The target was the ligand-binding domain of a bacterial transcription regulator of the AsnC/Lrp family. Its site combined a helical surface with an adjoining strand that was available for backbone hydrogen bonding, and the binder was a nanobody. Structures and effects on binding all came from computational prediction, and none was measured in a laboratory.

Target sequence: MATKAYILIKVKAGRTKDVLQALKRLAGVEQAHSCFGRPDIIMFITVGDERALSDVVITKIHQVEGVEETDTHIVADT

Starting nanobody: QVQLVESGGGLVQPGGSLRLSCAASGIGIRNSVPGWYRQAPGKQRELVARSFTEDDLYYADSVKGRFTISRDNDKSTVYLQMNSLKPEDTAVYYCNILYALGNPHRLRTSWGQGTQVTVSS

Computed backbone of the complex, before any changes:
Amino acid sequence: MATKAYILIKVKAGRTKDVLQALKRLAGVEQAHSCFGRPDIIMFITVGDERALSDVVITKIHQVEGVEETDTHIVADT
Amino acid sequence: QVQLVESGGGLVQPGGSLRLSCAASGIGIRNSVPGWYRQAPGKQRELVARSFTEDDLYYADSVKGRFTISRDNDKSTVYLQMNSLKPEDTAVYYCNILYALGNPHRLRTSWGQGTQVTVSS
Repeated sequence: MATKAYILIKVKAGRTKDVLQALKRLAGVEQAHSCFGRPDIIMFITVGDERALSDVVITKIHQVEGVEETDTHIVADT
Repeated sequence: QVQLVESGGGLVQPGGSLRLSCAASGIGIRNSVPGWYRQAPGKQRELVARSFTEDDLYYADSVKGRFTISRDNDKSTVYLQMNSLKPEDTAVYYCNILYALGNPHRLRTSWGQGTQVTVSS
């Protein structure tokens, strides 16, 4: 079954716009928004399973220059 | 708190070899995900190699068969062995380590300062 997650993202100062645009281009991203305060970006994503989620976080999200931390919250009520 | 220090860069002729080292302090690297990126002038930073586990390795197509990522967990050190170097391998090479912050769903990335590799005749 598909895995849905909210991903809270901390970015390097001055990088939020560029990081947000890069994240919006990822497959499976349903929403991505910059925020006042914390987190810098909140993203909602749907992927095939938890392994695919881990791969996206590690290889796609953290590859974006300026991403410093992620905090992944897998949706439990699906 | 976590610090990464690269070494081993330099000037080398085409066909030559270099071994890059990345010493990590402030964390153990056994359960981390180390990687190497490079950035040539005027180009975007690109992933060269990543060690998801000691046995699950990724290499960019441009370096497969020539570069080898490895680690020494006891020394908290990540290596990149670069063989058969070409002029197009000229770049600043950056060590990167991705690690968990207490729980596996919360990840942080740390970067080294970079080490210059120049391949020129």

Residues are numbered sequentially along each chain, without an antibody numbering scheme. The target's helical surface included I58, T59, H62 and Q63, and its strand residues included E68 through T72 and I74.

In the starting design, the binder's CDR3 ran alongside that strand, with H105, L107 and T109 forming backbone hydrogen bonds to target T72, T70 and E68, respectively. Binder R106 and R108 formed salt bridges with target E69, while binder F52 and L98 rested against the helix. Each variant was built on and compared with the reference, meaning the best design so far. All edits were in the binder.

## Variant 1: positions 101 and 108

Changing L to W at position 101 and R to N at position 108 was predicted to destabilize the complex severely. Both CDR3 residues had lain against target E69, with R108 also pairing with its charge. The variant could not be placed reliably on the target, so its contacts were unknown. The bulk of tryptophan or the loss of arginine's reach and charge might have been responsible.

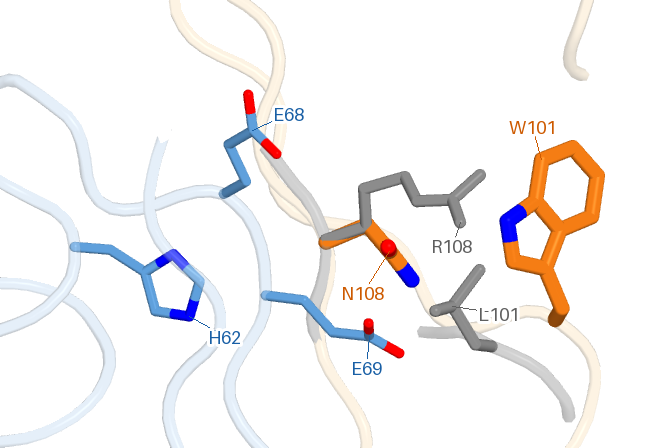
R to N at position 108 and L to W at position 101 are shown near target H62, E68 and E69, with old side chains gray, new ones orange and target residues blue. These views use one predicted model apiece and draw its polar contacts as dashes; the text goes by what most predictions agree on, which may be fewer bonds.

## Variant 2: positions 52 and 107

With F to W at position 52 and L to F at position 107, computed binding went down. F52 in CDR2 had touched target I58 and T59, and L107 in CDR3 had touched H62 while pairing with the T70 backbone. No dependable binding geometry emerged. Both edits added bulk beside the helix, so crowding was a possible cause.

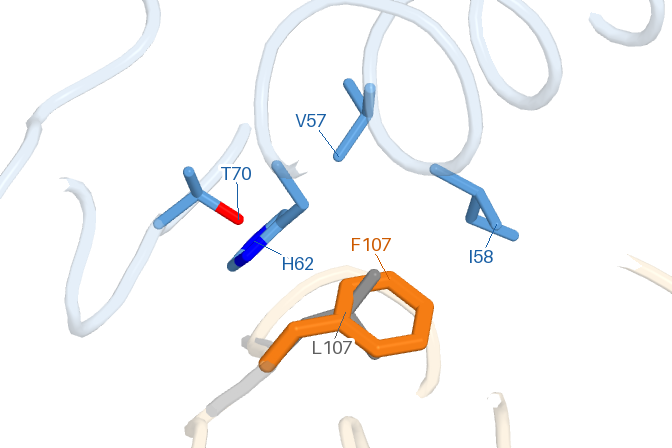
L to F at position 107 is shown with target V57, I58, H62 and T70.

## Variant 3: positions 106 and 108

The combination of R to H at position 106 and R to F at position 108 was predicted to be neutral, and the reference was unchanged. H106 replaced the salt bridge to target E69 with a hydrogen bond and still lay against D71. F108 kept contact with E69 without the charge pairing, while binder L101 lost touch with it. The salt bridges therefore seemed replaceable, at least by this pair of side chains.

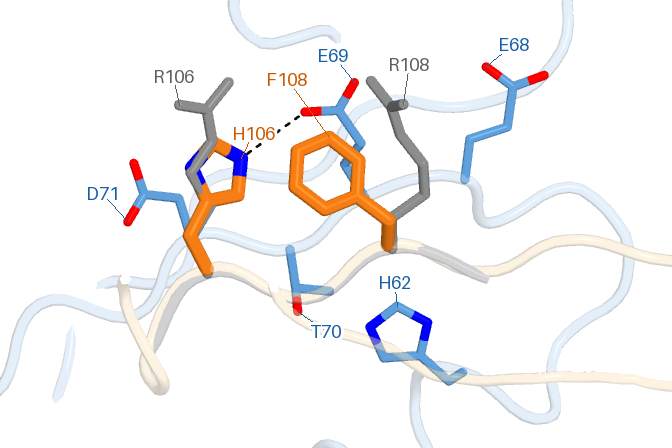
R to H at position 106 and R to F at position 108 are shown with target H62 and E68 through D71.

## Variant 4: positions 33 and 108

Substituting V to I at position 33 and R to L at position 108 was predicted to be deleterious. In CDR1, I33 pressed against target I58, which valine had only grazed. L108 still touched target E69 but could not form a salt bridge. Elsewhere, binder T109 gained contact with E68 and binder L101 lost contact with E69. The lost charge was an incomplete explanation, since variant 3 had tolerated its removal.

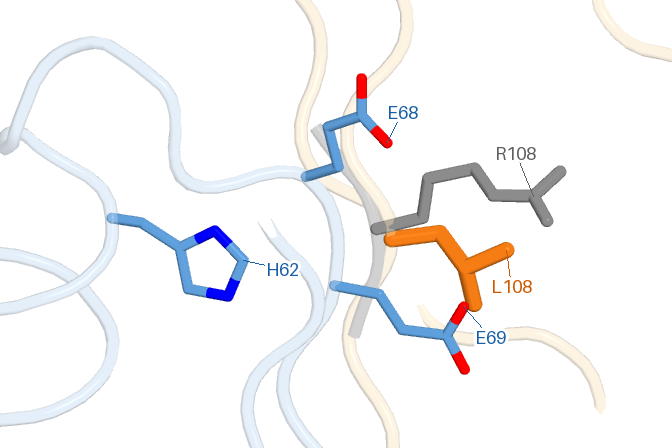
R to L at position 108 is shown with target H62, E68 and E69.

## Variant 5: positions 100 and 105

Together, A to P at position 100 and H to Y at position 105 were predicted to stabilize the complex, and this variant became the reference. Position 100 made no persistent target contact as either residue. Y105 preserved histidine's backbone bond to target T72 and its contacts with T72 and I74. Binder R50 and T109 gained contact with target I58 and E68, respectively, while binder F52 lost T59.

Tyrosine may have covered the strand better, or proline may have stiffened CDR3 in a useful shape. Neither edit could be credited alone.

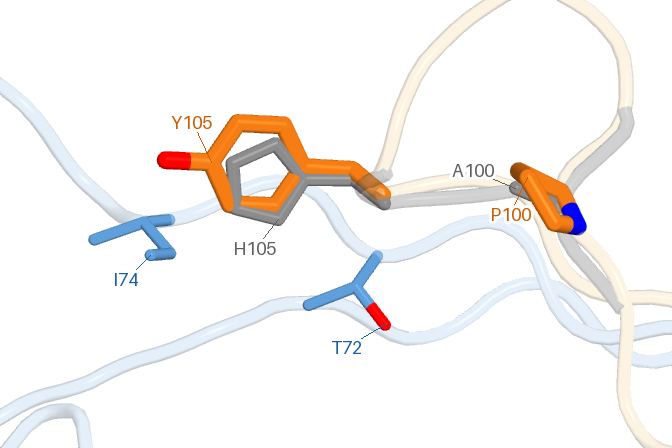
H to Y at position 105 and A to P at position 100 are shown with target T72 and I74.

## Variant 6: positions 33 and 98

Computed binding fell with V to W at position 33 and L to S at position 98. W33 made fuller contact with target I58 than valine had, but S98, in CDR3, only brushed the I58 and H62 surface that leucine had covered. Binder T109 exchanged packing on E68 for a hydrogen bond to H62. A small polar residue probably covered this patch poorly, although tryptophan could also have contributed to the decline.

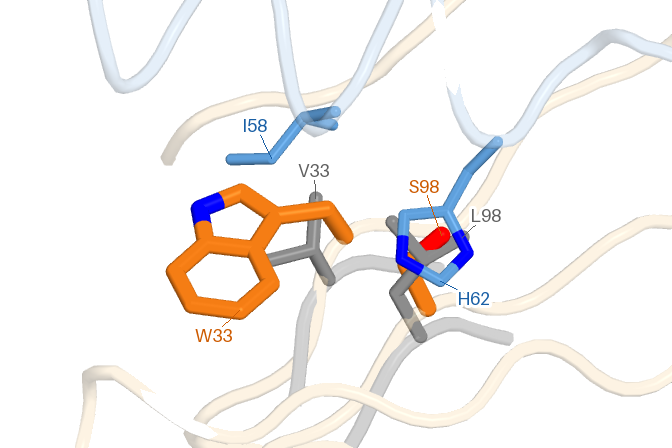
L to S at position 98 and V to W at position 33 are shown with target I58 and H62.

## Variant 7: positions 98 and 105

The edits L to R at position 98 and Y to F at position 105 were predicted to destabilize the complex. R98 lay against target T59 and H62, giving up leucine's contact with I58, whereas F105 retained tyrosine's contacts. Binder R50 also left I58, and binder T109 again traded E68 packing for a hydrogen bond to H62. Uncovering hydrophobic I58 was a plausible cost, though the missing tyrosine hydroxyl could not be excluded.

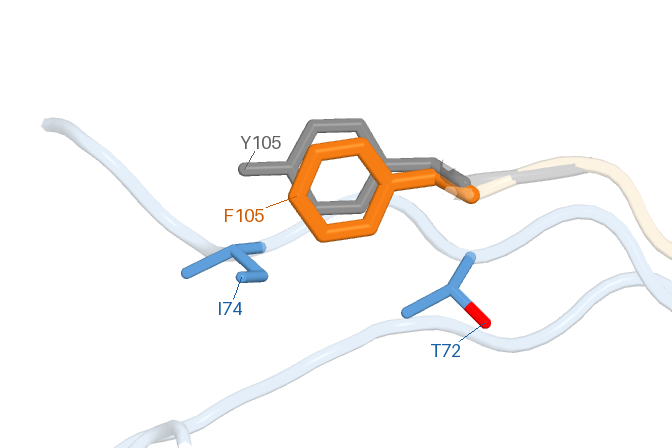
Y to F at position 105 is shown with target T72 and I74.

## Variant 8: positions 31 and 109

Introducing N to D at position 31 and T to L at position 109 was predicted to be beneficial, and both edits passed into the new reference. Position 31, in CDR1, had no lasting target contact before or after. L109 kept the backbone bond to target E68 but lacked threonine's packing against it. Binder F52 regained target T59, while binder Y37, R50 and L101 lost their packing on Q63, I58 and E69, respectively. These contacts did not explain the gain or reveal which edit produced it.

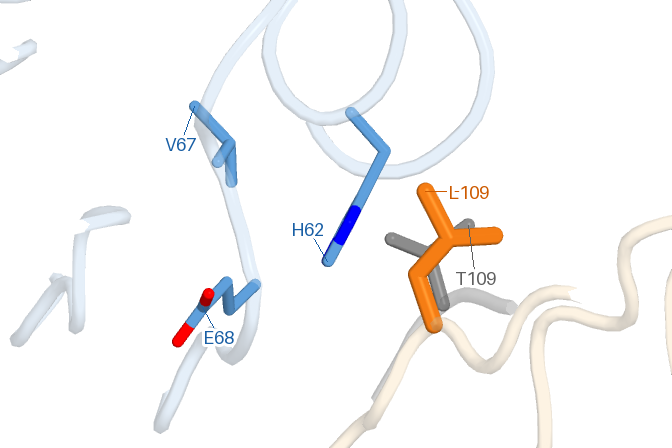
T to L at position 109 is shown with target H62, V67 and E68.

## Variant 9: position 107

On its own, L to Y at position 107 was predicted to be deleterious. In the reference, leucine's only steady contact was its backbone bond to target T70. Tyrosine kept that bond and reached I58 and H62, and binder R106 gained a salt bridge with target D71. The added contacts did not account for the decline. One inference, consistent with variant 2, was that an aromatic ring fitted awkwardly between helix and strand.

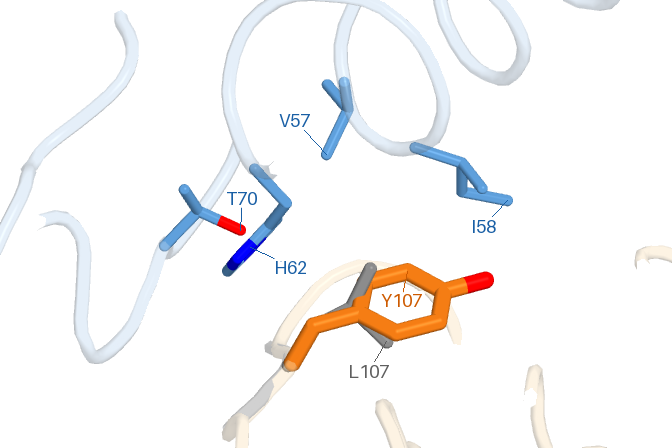
L to Y at position 107 is shown with target V57, I58, H62 and T70.

## Variant 10: position 105

After the single edit Y to N at position 105, computed binding went down. Asparagine maintained the backbone bond and packing with target T72 but no longer reached I74. Binder R108 also came close to target K10, bringing positive charges together. The result suggested that a ring large enough to cover hydrophobic I74 was useful here.

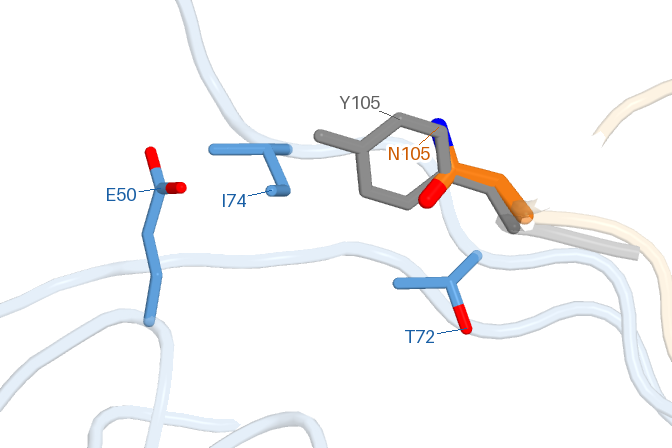
Y to N at position 105 is shown with target E50, T72 and I74.

## Variant 11: positions 50 and 109

Pairing R to T at position 50 with L to R at position 109 was predicted to destabilize the complex. R50 in CDR2 had hydrogen-bonded to target Q63, whereas the shorter threonine made no consistent contact. R109 retained the backbone bond to E68 and added a hydrogen bond to the H62 backbone. That addition may have failed to offset the loss at position 50, or arginine may itself have suited position 109 less well than leucine.

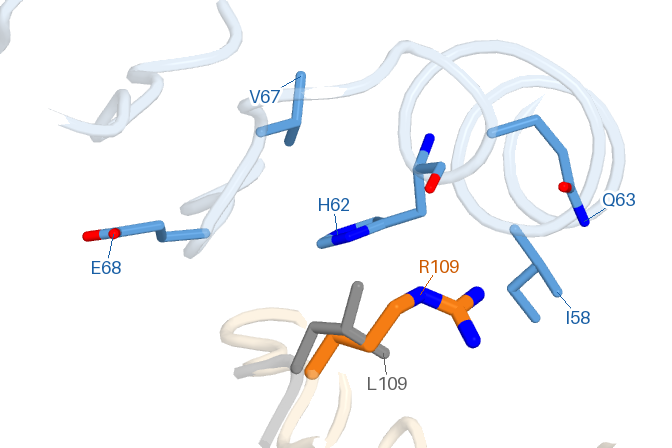
L to R at position 109 is shown with target I58, H62, Q63, V67 and E68.

## Variant 12: position 98

The edit L to M at position 98 was predicted to be strongly deleterious. Methionine touched target I58 and H62 just as leucine had, although binder V33 lost contact with I58. So small a difference in contacts did not explain so large an effect. Taken with the serine and arginine variants, it suggested that leucine's branched shape mattered as well as its hydrophobicity.

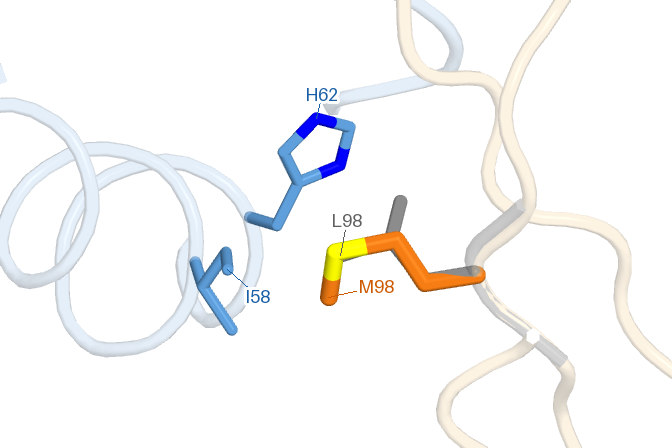
L to M at position 98 is shown with target I58 and H62.

## Variant 13: positions 107 and 108

Computed binding dropped sharply with L to E at position 107 and R to V at position 108. The original residues had supplied the backbone bond to target T70 and a salt bridge to E69, and the variant's placement was too uncertain to assign contacts. Adding a negative charge while removing a positive one probably made CDR3 a poor match for a strand bearing E68, E69 and D71.

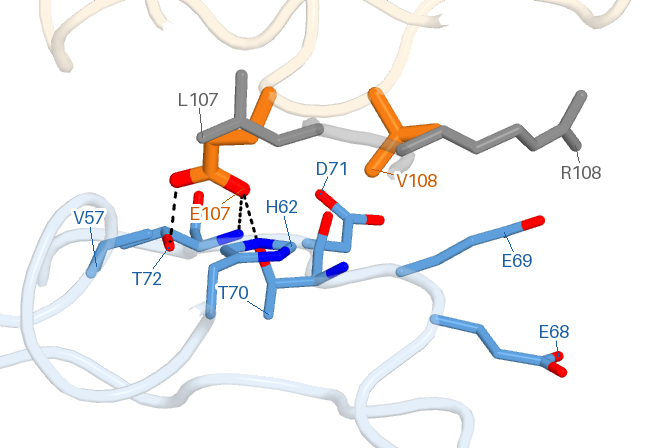
L to E at position 107 and R to V at position 108 are shown with target V57, H62 and E68 through T72.

## Variant 14: position 52

Tested alone, F to W at position 52 was predicted to destabilize the complex. Tryptophan rested on target I58 and T59, as phenylalanine had, so the larger ring gained no new partner. As in variant 2, extra bulk beside the helix may have been hard to accommodate.

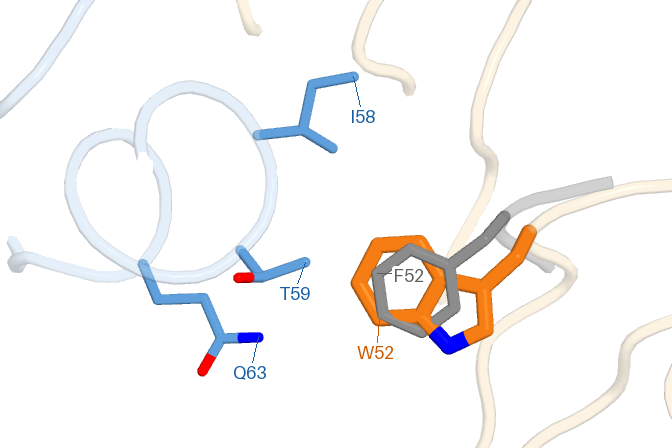
F to W at position 52 is shown with target I58, T59 and Q63.

## Variant 15: position 52

With F to I at position 52, computed binding went up, and the variant became the reference. Isoleucine only skimmed target I58 and T59, where phenylalanine had packed, while binder R50 gained contact with T59. A smaller side chain may have let CDR2 settle more comfortably against the helix, which also fitted the tryptophan results.

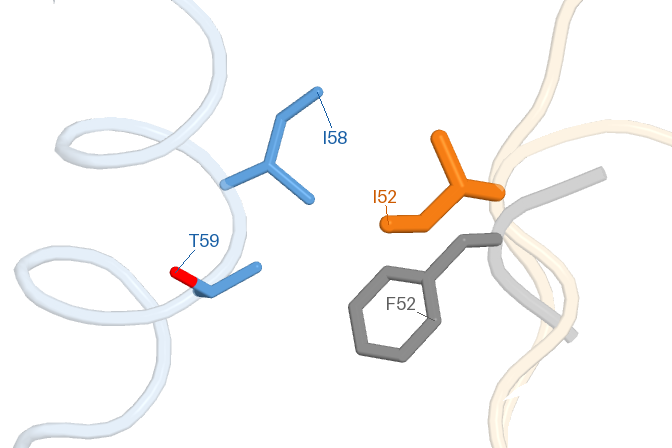
F to I at position 52 is shown with target I58 and T59.

## Variant 16: positions 107 and 109

Combining L to G at position 107 with L to I at position 109 was predicted to be severely deleterious and was not carried forward. The leucines had formed backbone bonds with target T70 and E68, and the variant had no trustworthy bound arrangement. Glycine may have loosened the pairing segment and left a gap, although isoleucine's different branching could also have interfered.

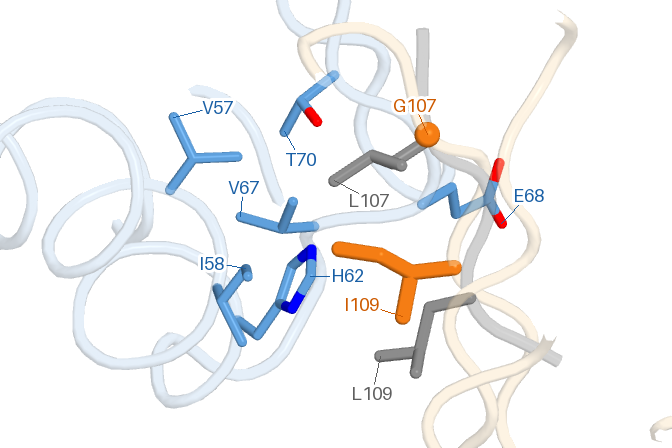
L to I at position 109 and L to G at position 107 are shown with target V57, I58, H62, V67, E68 and T70.

## The resulting design

The best design was variant 15, with much better computed binding than the starting nanobody and a confidently modelled interface. It carried N to D at position 31, F to I at position 52, A to P at position 100, H to Y at position 105 and T to L at position 109.

Final nanobody: QVQLVESGGGLVQPGGSLRLSCAASGIGIRDSVPGWYRQAPGKQRELVARSITEDDLYYADSVKGRFTISRDNDKSTVYLQMNSLKPEDTAVYYCNILYPLGNPYRLRLSWGQGTQVTVSS

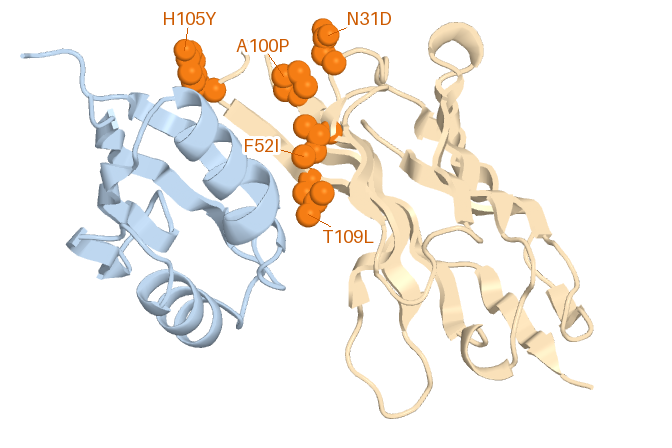
The whole final complex is shown with the target pale blue, the binder pale orange and side chains that differ from the start as orange spheres.

## What the predictions favored

The predictions favored a CDR3 paired along the target strand, with binder positions 105, 107 and 109 bonded to the backbones of T72, T70 and E68. Position 105 suited a ring that reached target I74, with tyrosine in the best design. Leucine remained the preferred residue at 107, and leucine at 109 was favored only as part of a paired edit. Binder R106 and R108 complemented acidic target E69, although histidine and phenylalanine together did about as well.

Against the helix, the predictions favored leucine at binder position 98 to cover target I58 and H62, with V33 also on I58. They preferred isoleucine to an aromatic residue at 52, beside an R50 long enough to reach target T59.

The clearest edits to avoid, each unfavorable on its own, were methionine at 98, tryptophan at 52, asparagine at 105 and tyrosine at 107. Paired edits also cautioned against serine or arginine at 98, glutamate or glycine at 107, and asparagine, leucine or valine at 108. Across the site, the predictions favored well-fitting side chains over larger ones that merely added contacts.